The target is protein HRI1 from Sordariomycetes.

Target sequence: MGSISIRRYIRWPPGPPQEPTSTIVLTSPARRFVDLRILDPTPAEAAAATVLLPTTRLDWAIAGTSESWTRTTEAGDNSDMFPQPGGTETLEKGRMVNPATGREADYEELWADEEPTAIPLLPGGGNGGGTGGSRCVVLRLDDPGRGARGLVVLLGRYCQGLIRVGEGLGVERWQWREEEGWGAAARIGTVPVPCEQIIGRLSELLEVGKELREGVNVWEVVEHA

Starting nanobody, numbered sequentially along the chain: EVQLVESGGRLVRTGGSLRLSCAASGYTSSNALVGWFRQAPGKEREVVAAIIPGGRYTWYADSVKGRFTISRDNAKNTVYLQMNSLKPEDTAVYYCARTKSILFLELGEDEFDYWGQGTQVTVSS

All structures and effects on binding described here are computed predictions, and none was measured at the bench.

The first candidate, A50F+G55A, probably underperforms the starting design in silico. In the binder's CDR2, Phe50 rests against target Trp69 as the alanine did, while Ala55 gives up the glycine's faint contact with target Thr72. The binder shifts, and its Ile102 leaves target Trp60. The added bulk may be hard to accommodate, and the starting design remains the parent.

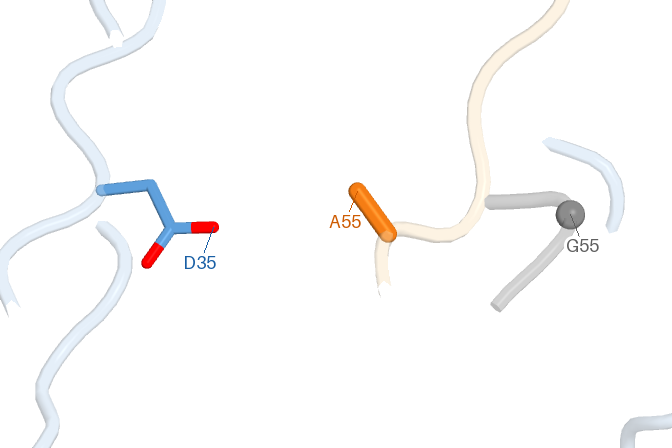
G55A near target Asp35, with the old binder laid onto the new pose, the old side chain in gray, the new in orange and target residues in blue. Each close-up shows one of several predicted models, with close polar atoms joined by dashes; a bond that most other predictions lack is treated as absent in the text.

With L103A, predicted affinity rises sharply. Leu103 in CDR3 lay against target Leu162 and Ile163, and the alanine sits against Leu162 and Arg164. Elsewhere, binder Arg56 gains contact with target Trp60, although binder Ile52 loses target Ile62. A plausible reading is that the leucine crowded this target strand and a methyl group lets the loop settle. This candidate becomes the parent.

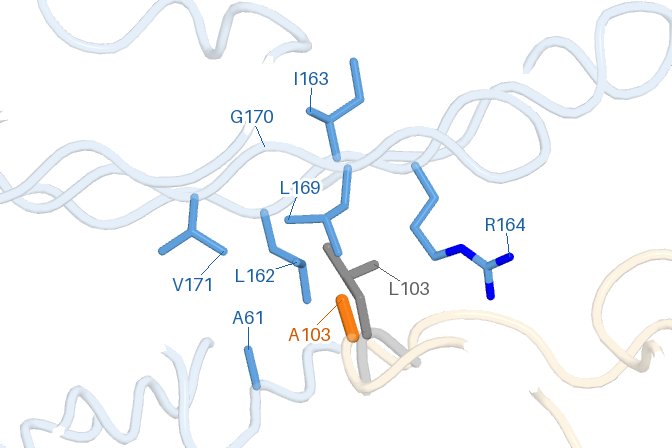
L103A with target Ala61, Leu162, Ile163, Arg164 and Leu169.

A103G+L105R is strongly disfavored by the calculation. No reliable binding pose emerges, so there are no new contacts to compare. In the parent, binder Leu105 occupies a patch that includes target Leu162, Ile163, Arg149 and Arg164. An arginine there might be repelled, and glycine at 103 might loosen CDR3, but their effects cannot be separated.

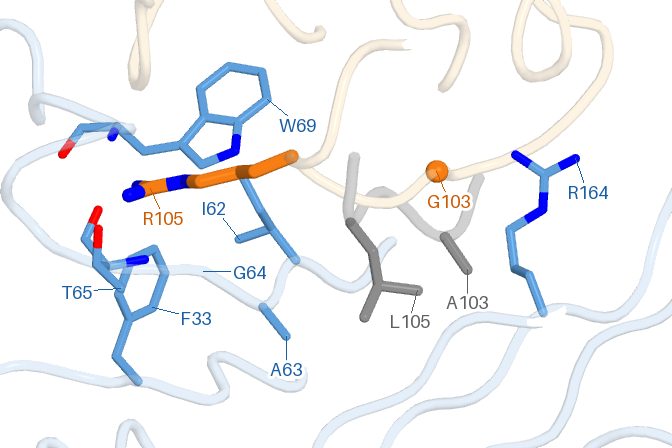
L105R and A103G laid onto the parent's pose, near target Ile62, Ala63, Trp69 and Arg164.

Predicted binding is much weaker for A103F+L107Y. Binder Phe103 keeps target Leu162 and Arg164 and adds Ala61 and Leu169, while Tyr107, also in CDR3, stays on target Trp69. The pose moves, however, and binder Asn31 loses its hydrogen bond to the backbone of target Asp59. The result fits a shortage of room at 103, though the tyrosine may contribute.

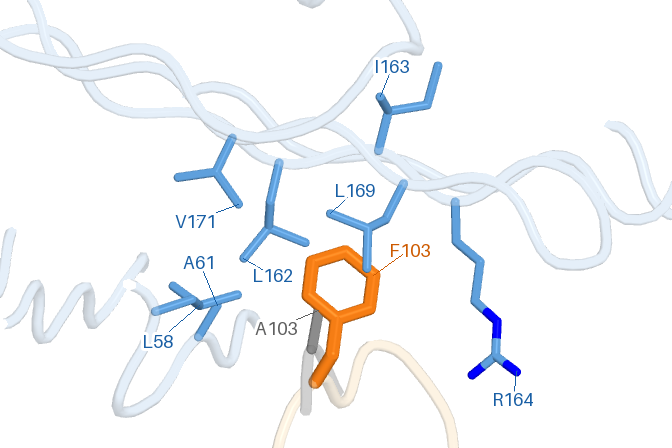
A103F among target Ala61, Leu162, Arg164 and Leu169.

L105I+D110E leaves predicted affinity essentially unchanged. In CDR3, Ile105 keeps much of the leucine's patch but loses target Ala63 and Gly150. The longer Glu110 forms a salt bridge with target Arg149, which the aspartate only grazed. A loss in packing may offset a gain in charge pairing, or neither may matter much, and the parent is retained.

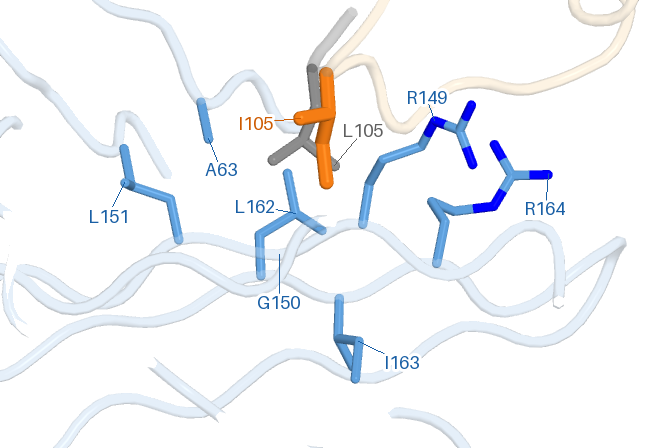
L105I with target Ala63, Arg149, Gly150, Leu162 and Ile163.

S101W underperforms the parent in silico. The CDR3 serine hardly reached target Arg164 and Leu169, whereas the tryptophan lies against Leu58 and Leu169. The binder repositions, gaining backbone hydrogen bonds from its Ala103 to target Ala61 and Ala63, while its Arg56 loses target Trp60 and the salt bridge to Glu109. New packing in CDR3 seems to come at the expense of CDR2.

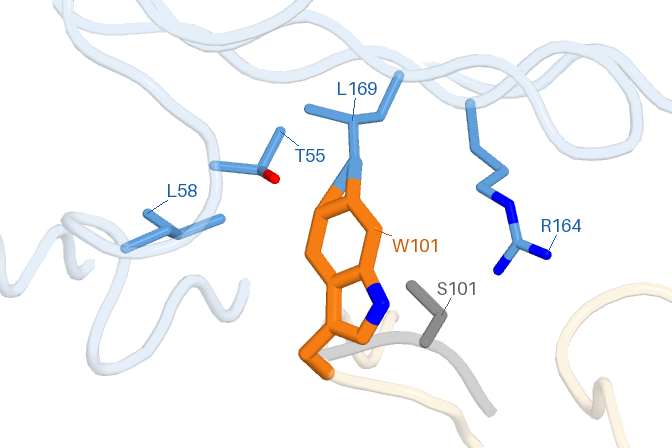
S101W beside target Thr55, Leu58, Arg164 and Leu169.

Predicted affinity falls with I102G+E111D, both in CDR3. Gly102 preserves the backbone hydrogen bond to target Ala61 but has no side chain to replace the isoleucine against target Leu58 and Trp60. The shorter Asp111 pairs with target Arg149 alone, where the glutamate also reached Arg164. Either loss could account for the decline.

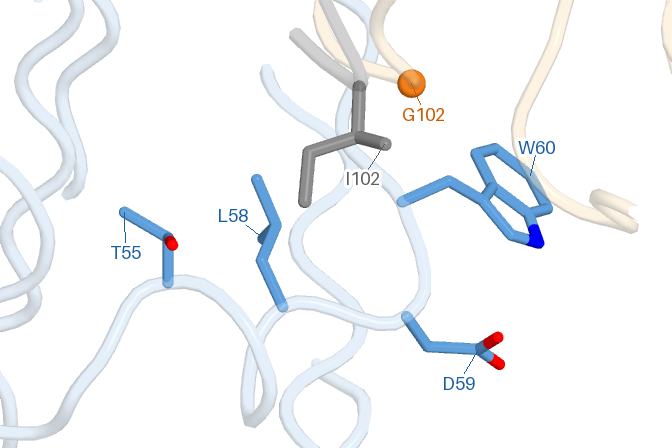
I102G near target Thr55, Leu58, Asp59 and Trp60.

The calculation disfavors G55N+Y57H. In the parent's CDR2, Tyr57 nestles among target Phe33, Trp60, Ile62, Trp69 and their neighbors and hydrogen-bonds to Asp35. His57 retains only Trp69, Asn55 merely brushes target Asn78, and the pose changes. The smaller, more polar ring probably cannot fill the tyrosine's site, although it is not tested alone.

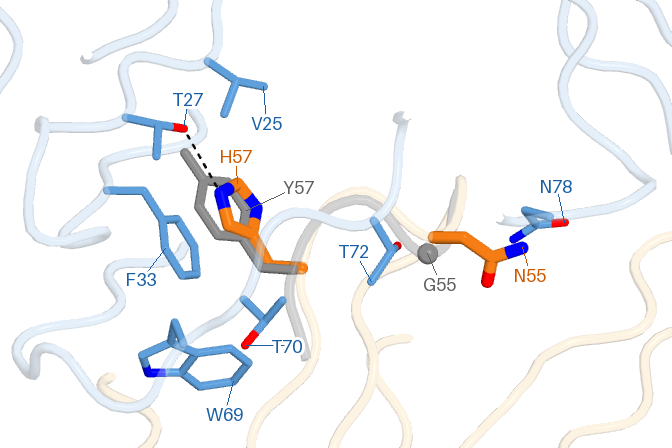
Y57H and G55N with target Phe33, Trp69, Thr72 and Asn78, the old binder laid onto the new pose.

W59I+F104M underperforms by a wide margin in silico. In CDR2, Ile59 still touches target Ser68 but lacks the tryptophan's hydrogen bond to that residue's backbone and its contact with target Trp69. In CDR3, Met104 keeps the backbone hydrogen bonds to target Ala61 and Ala63 but loses the phenylalanine's packing against Ile62. This suggests that backbone pairing is not enough, and that one or both aromatic side chains matter.

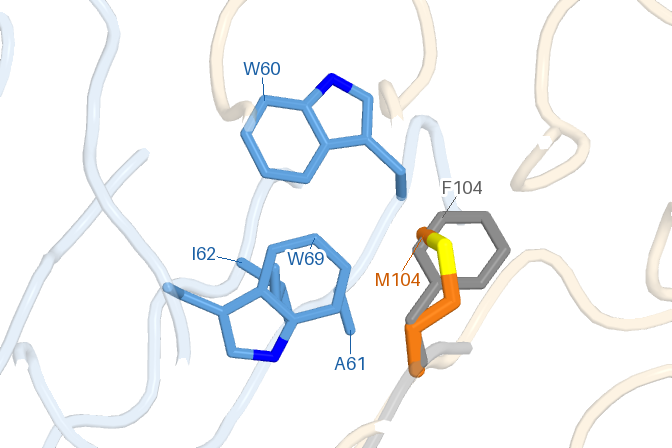
F104M with target Trp60, Ala61, Ile62 and Trp69.

For N31R, predicted binding is about as strong as the parent's. The CDR1 arginine keeps the asparagine's hydrogen bond to the backbone of target Asp59, adds one to the backbone of Leu58, and forms a salt bridge with Asp59. The cost of ordering and desolvating a long charged side chain may cancel these gains. The substitution is not carried forward.

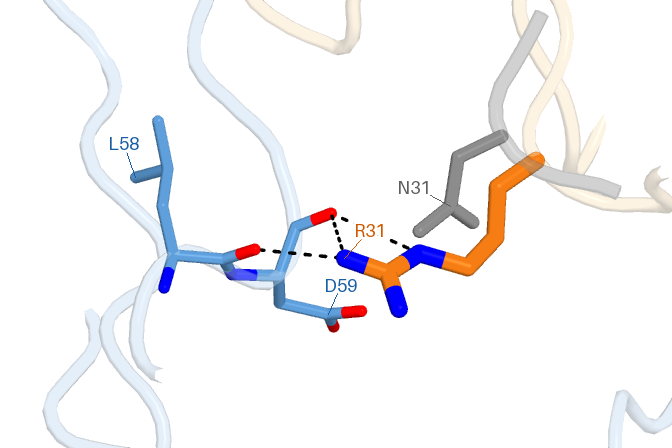
N31R beside target Leu58 and Asp59.

D113Y also performs on a par with the parent in silico. Asp113, at the end of CDR3, sat near the like charge of target Glu167, and the tyrosine makes no lasting contact with the target. Removing that apparent repulsion brings no clear benefit, perhaps because it was weak to begin with. The parent keeps its aspartate.

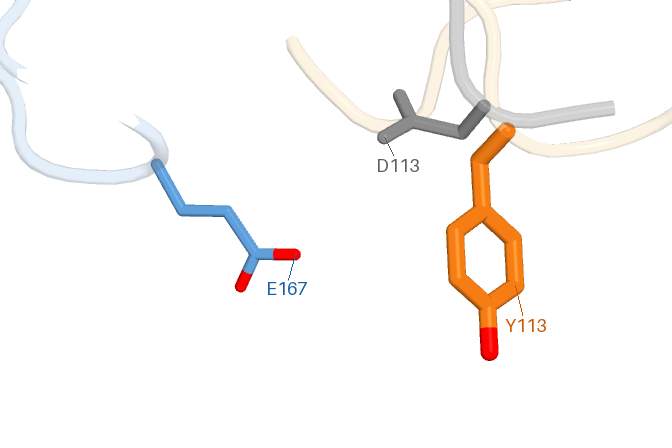
D113Y near target Glu167.

Y57E+T58H weakens predicted binding. Binder Glu57 forms a salt bridge with target Arg37 and still touches Trp60, but it abandons the rest of the tyrosine's pocket and puts a negative charge beside target Asp35. Binder His58 loses the threonine's backbone hydrogen bond to target Thr70, and binder Arg56 loses its own to Thr72. The new ion pair apparently cannot repay the lost packing and backbone pairing.

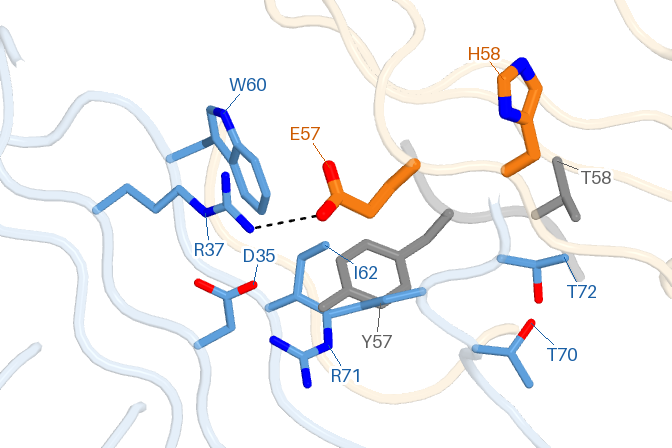
Y57E and T58H with target Asp35, Arg37, Trp60, Thr70 and Thr72.

I52V+E106G outperforms the parent in silico. Val52 in CDR2 touches target Trp60 and Trp69 just as the isoleucine did, while Gly106 in CDR3 gives up the glutamate's contact with target Arg149. Binder Phe104 gains target Trp60, and binder Leu105 loses target Ala63. The contacts do not clearly explain the improvement, though smaller residues may let the loops fit more comfortably. Both substitutions join L103A in the new parent.

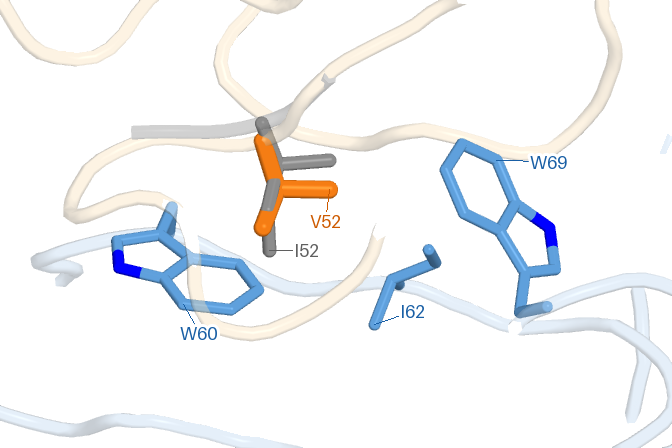
I52V with target Trp60, Ile62 and Trp69.

With A103L+E111D, predicted affinity falls steeply. Binder Leu103 meets the same target residues as the alanine, Leu162, Arg164 and Leu169, and Asp111 keeps the salt bridges to target Arg149 and Arg164. Yet the binder as a whole moves: its Asn31 trades target Asp59 for Met96 and Val97, and its Leu33 leaves target Trp69. Bulk at 103 may again be displacing the binder, though the shorter acid could share the blame.

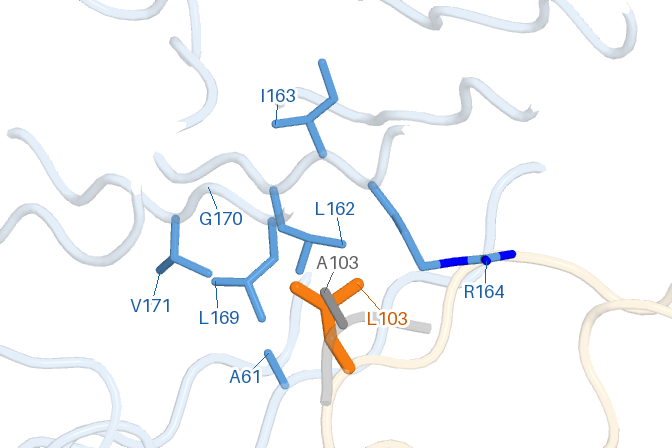
A103L among target Ala61, Leu162, Ile163, Arg164 and Leu169.

W59M+E111D is heavily disfavored by the calculation. Binder Met59 holds on to target Trp69 but not Ser68, and Asp111 bridges to target Arg149 but not Arg164. In the altered pose, binder Tyr57 loses both target Trp60 and its hydrogen bond to Asp35. Every candidate that replaces binder Trp59 or Glu111 fares poorly, which suggests that both are useful, although neither is changed on its own.

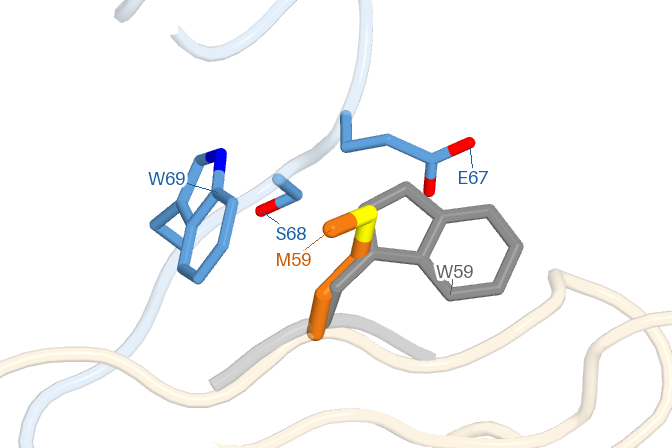
W59M with target Glu67, Ser68 and Trp69, the old binder laid onto the new pose.

Predicted binding is weaker with N31I+P53A. Binder Ile31 leans on target Trp60 but cannot make the asparagine's hydrogen bonds to the backbone and side chain of target Asp59. In CDR2, Ala53 keeps the proline's contact with Trp60, while neighboring Val52 loses it. The cause may be the missing polar anchor, a less rigid CDR2, or both, and neither substitution is kept.

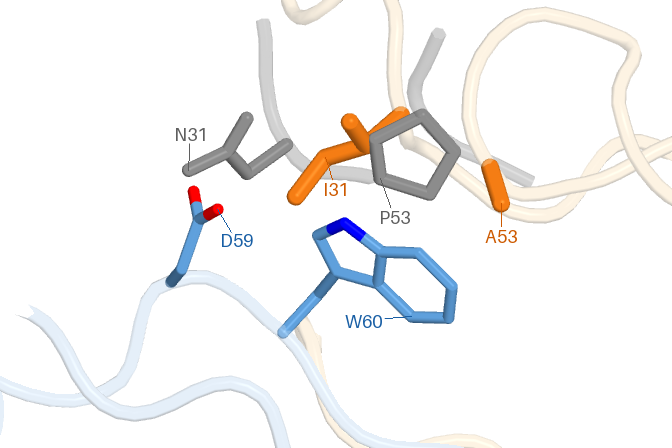
N31I and P53A beside target Asp59 and Trp60.

The best design overall carries I52V+L103A+E106G. Its interface is modelled with confidence, and its predicted binding is far stronger than that of the starting nanobody.

Final sequence: EVQLVESGGRLVRTGGSLRLSCAASGYTSSNALVGWFRQAPGKEREVVAAIVPGGRYTWYADSVKGRFTISRDNAKNTVYLQMNSLKPEDTAVYYCARTKSIAFLGLGEDEFDYWGQGTQVTVSS

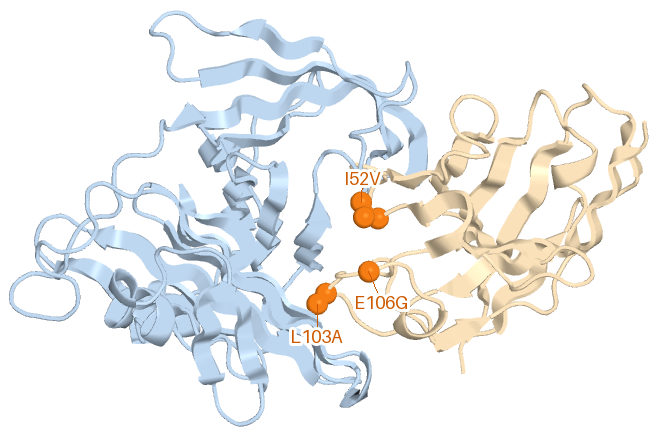
The whole final complex, with the target in pale blue, the binder in pale orange and the side chains that differ from the start as orange spheres.

The predictions favor a binder that surrounds target Trp60, Ile62 and Trp69 with hydrophobic and aromatic side chains. In CDR2, that means Tyr57, which also hydrogen-bonds to target Asp35, and Trp59, supported by the compact Ala50, Val52 and Pro53. In CDR3, Ile102 and Phe104 combine nonpolar packing with backbone hydrogen bonds to the target strand bearing Ala61 and Ala63, while leucine at 105, or apparently isoleucine, covers target Leu162 and Ile163. The clearest single preference is for alanine over leucine at binder position 103, whereas Val52 and Gly106 are supported only as a pair.

Around this core, the favored design places Glu111 against target Arg149 and Arg164, Arg56 against target Glu92 and Glu109, and a hydrogen-bond donor at 31 against target Asp59, and it pairs the CDR2 backbone with target Thr70 and Thr72. The calculations argue against bulk at binder positions 101 and 103 and, on the evidence of paired substitutions, against removing the aromatics at 57, 59 and 104, trimming 102 or 111, or putting a charge at 57 or 105. Extra contacts alone do not ensure higher predicted affinity, particularly when they come with a shift in the binder's pose.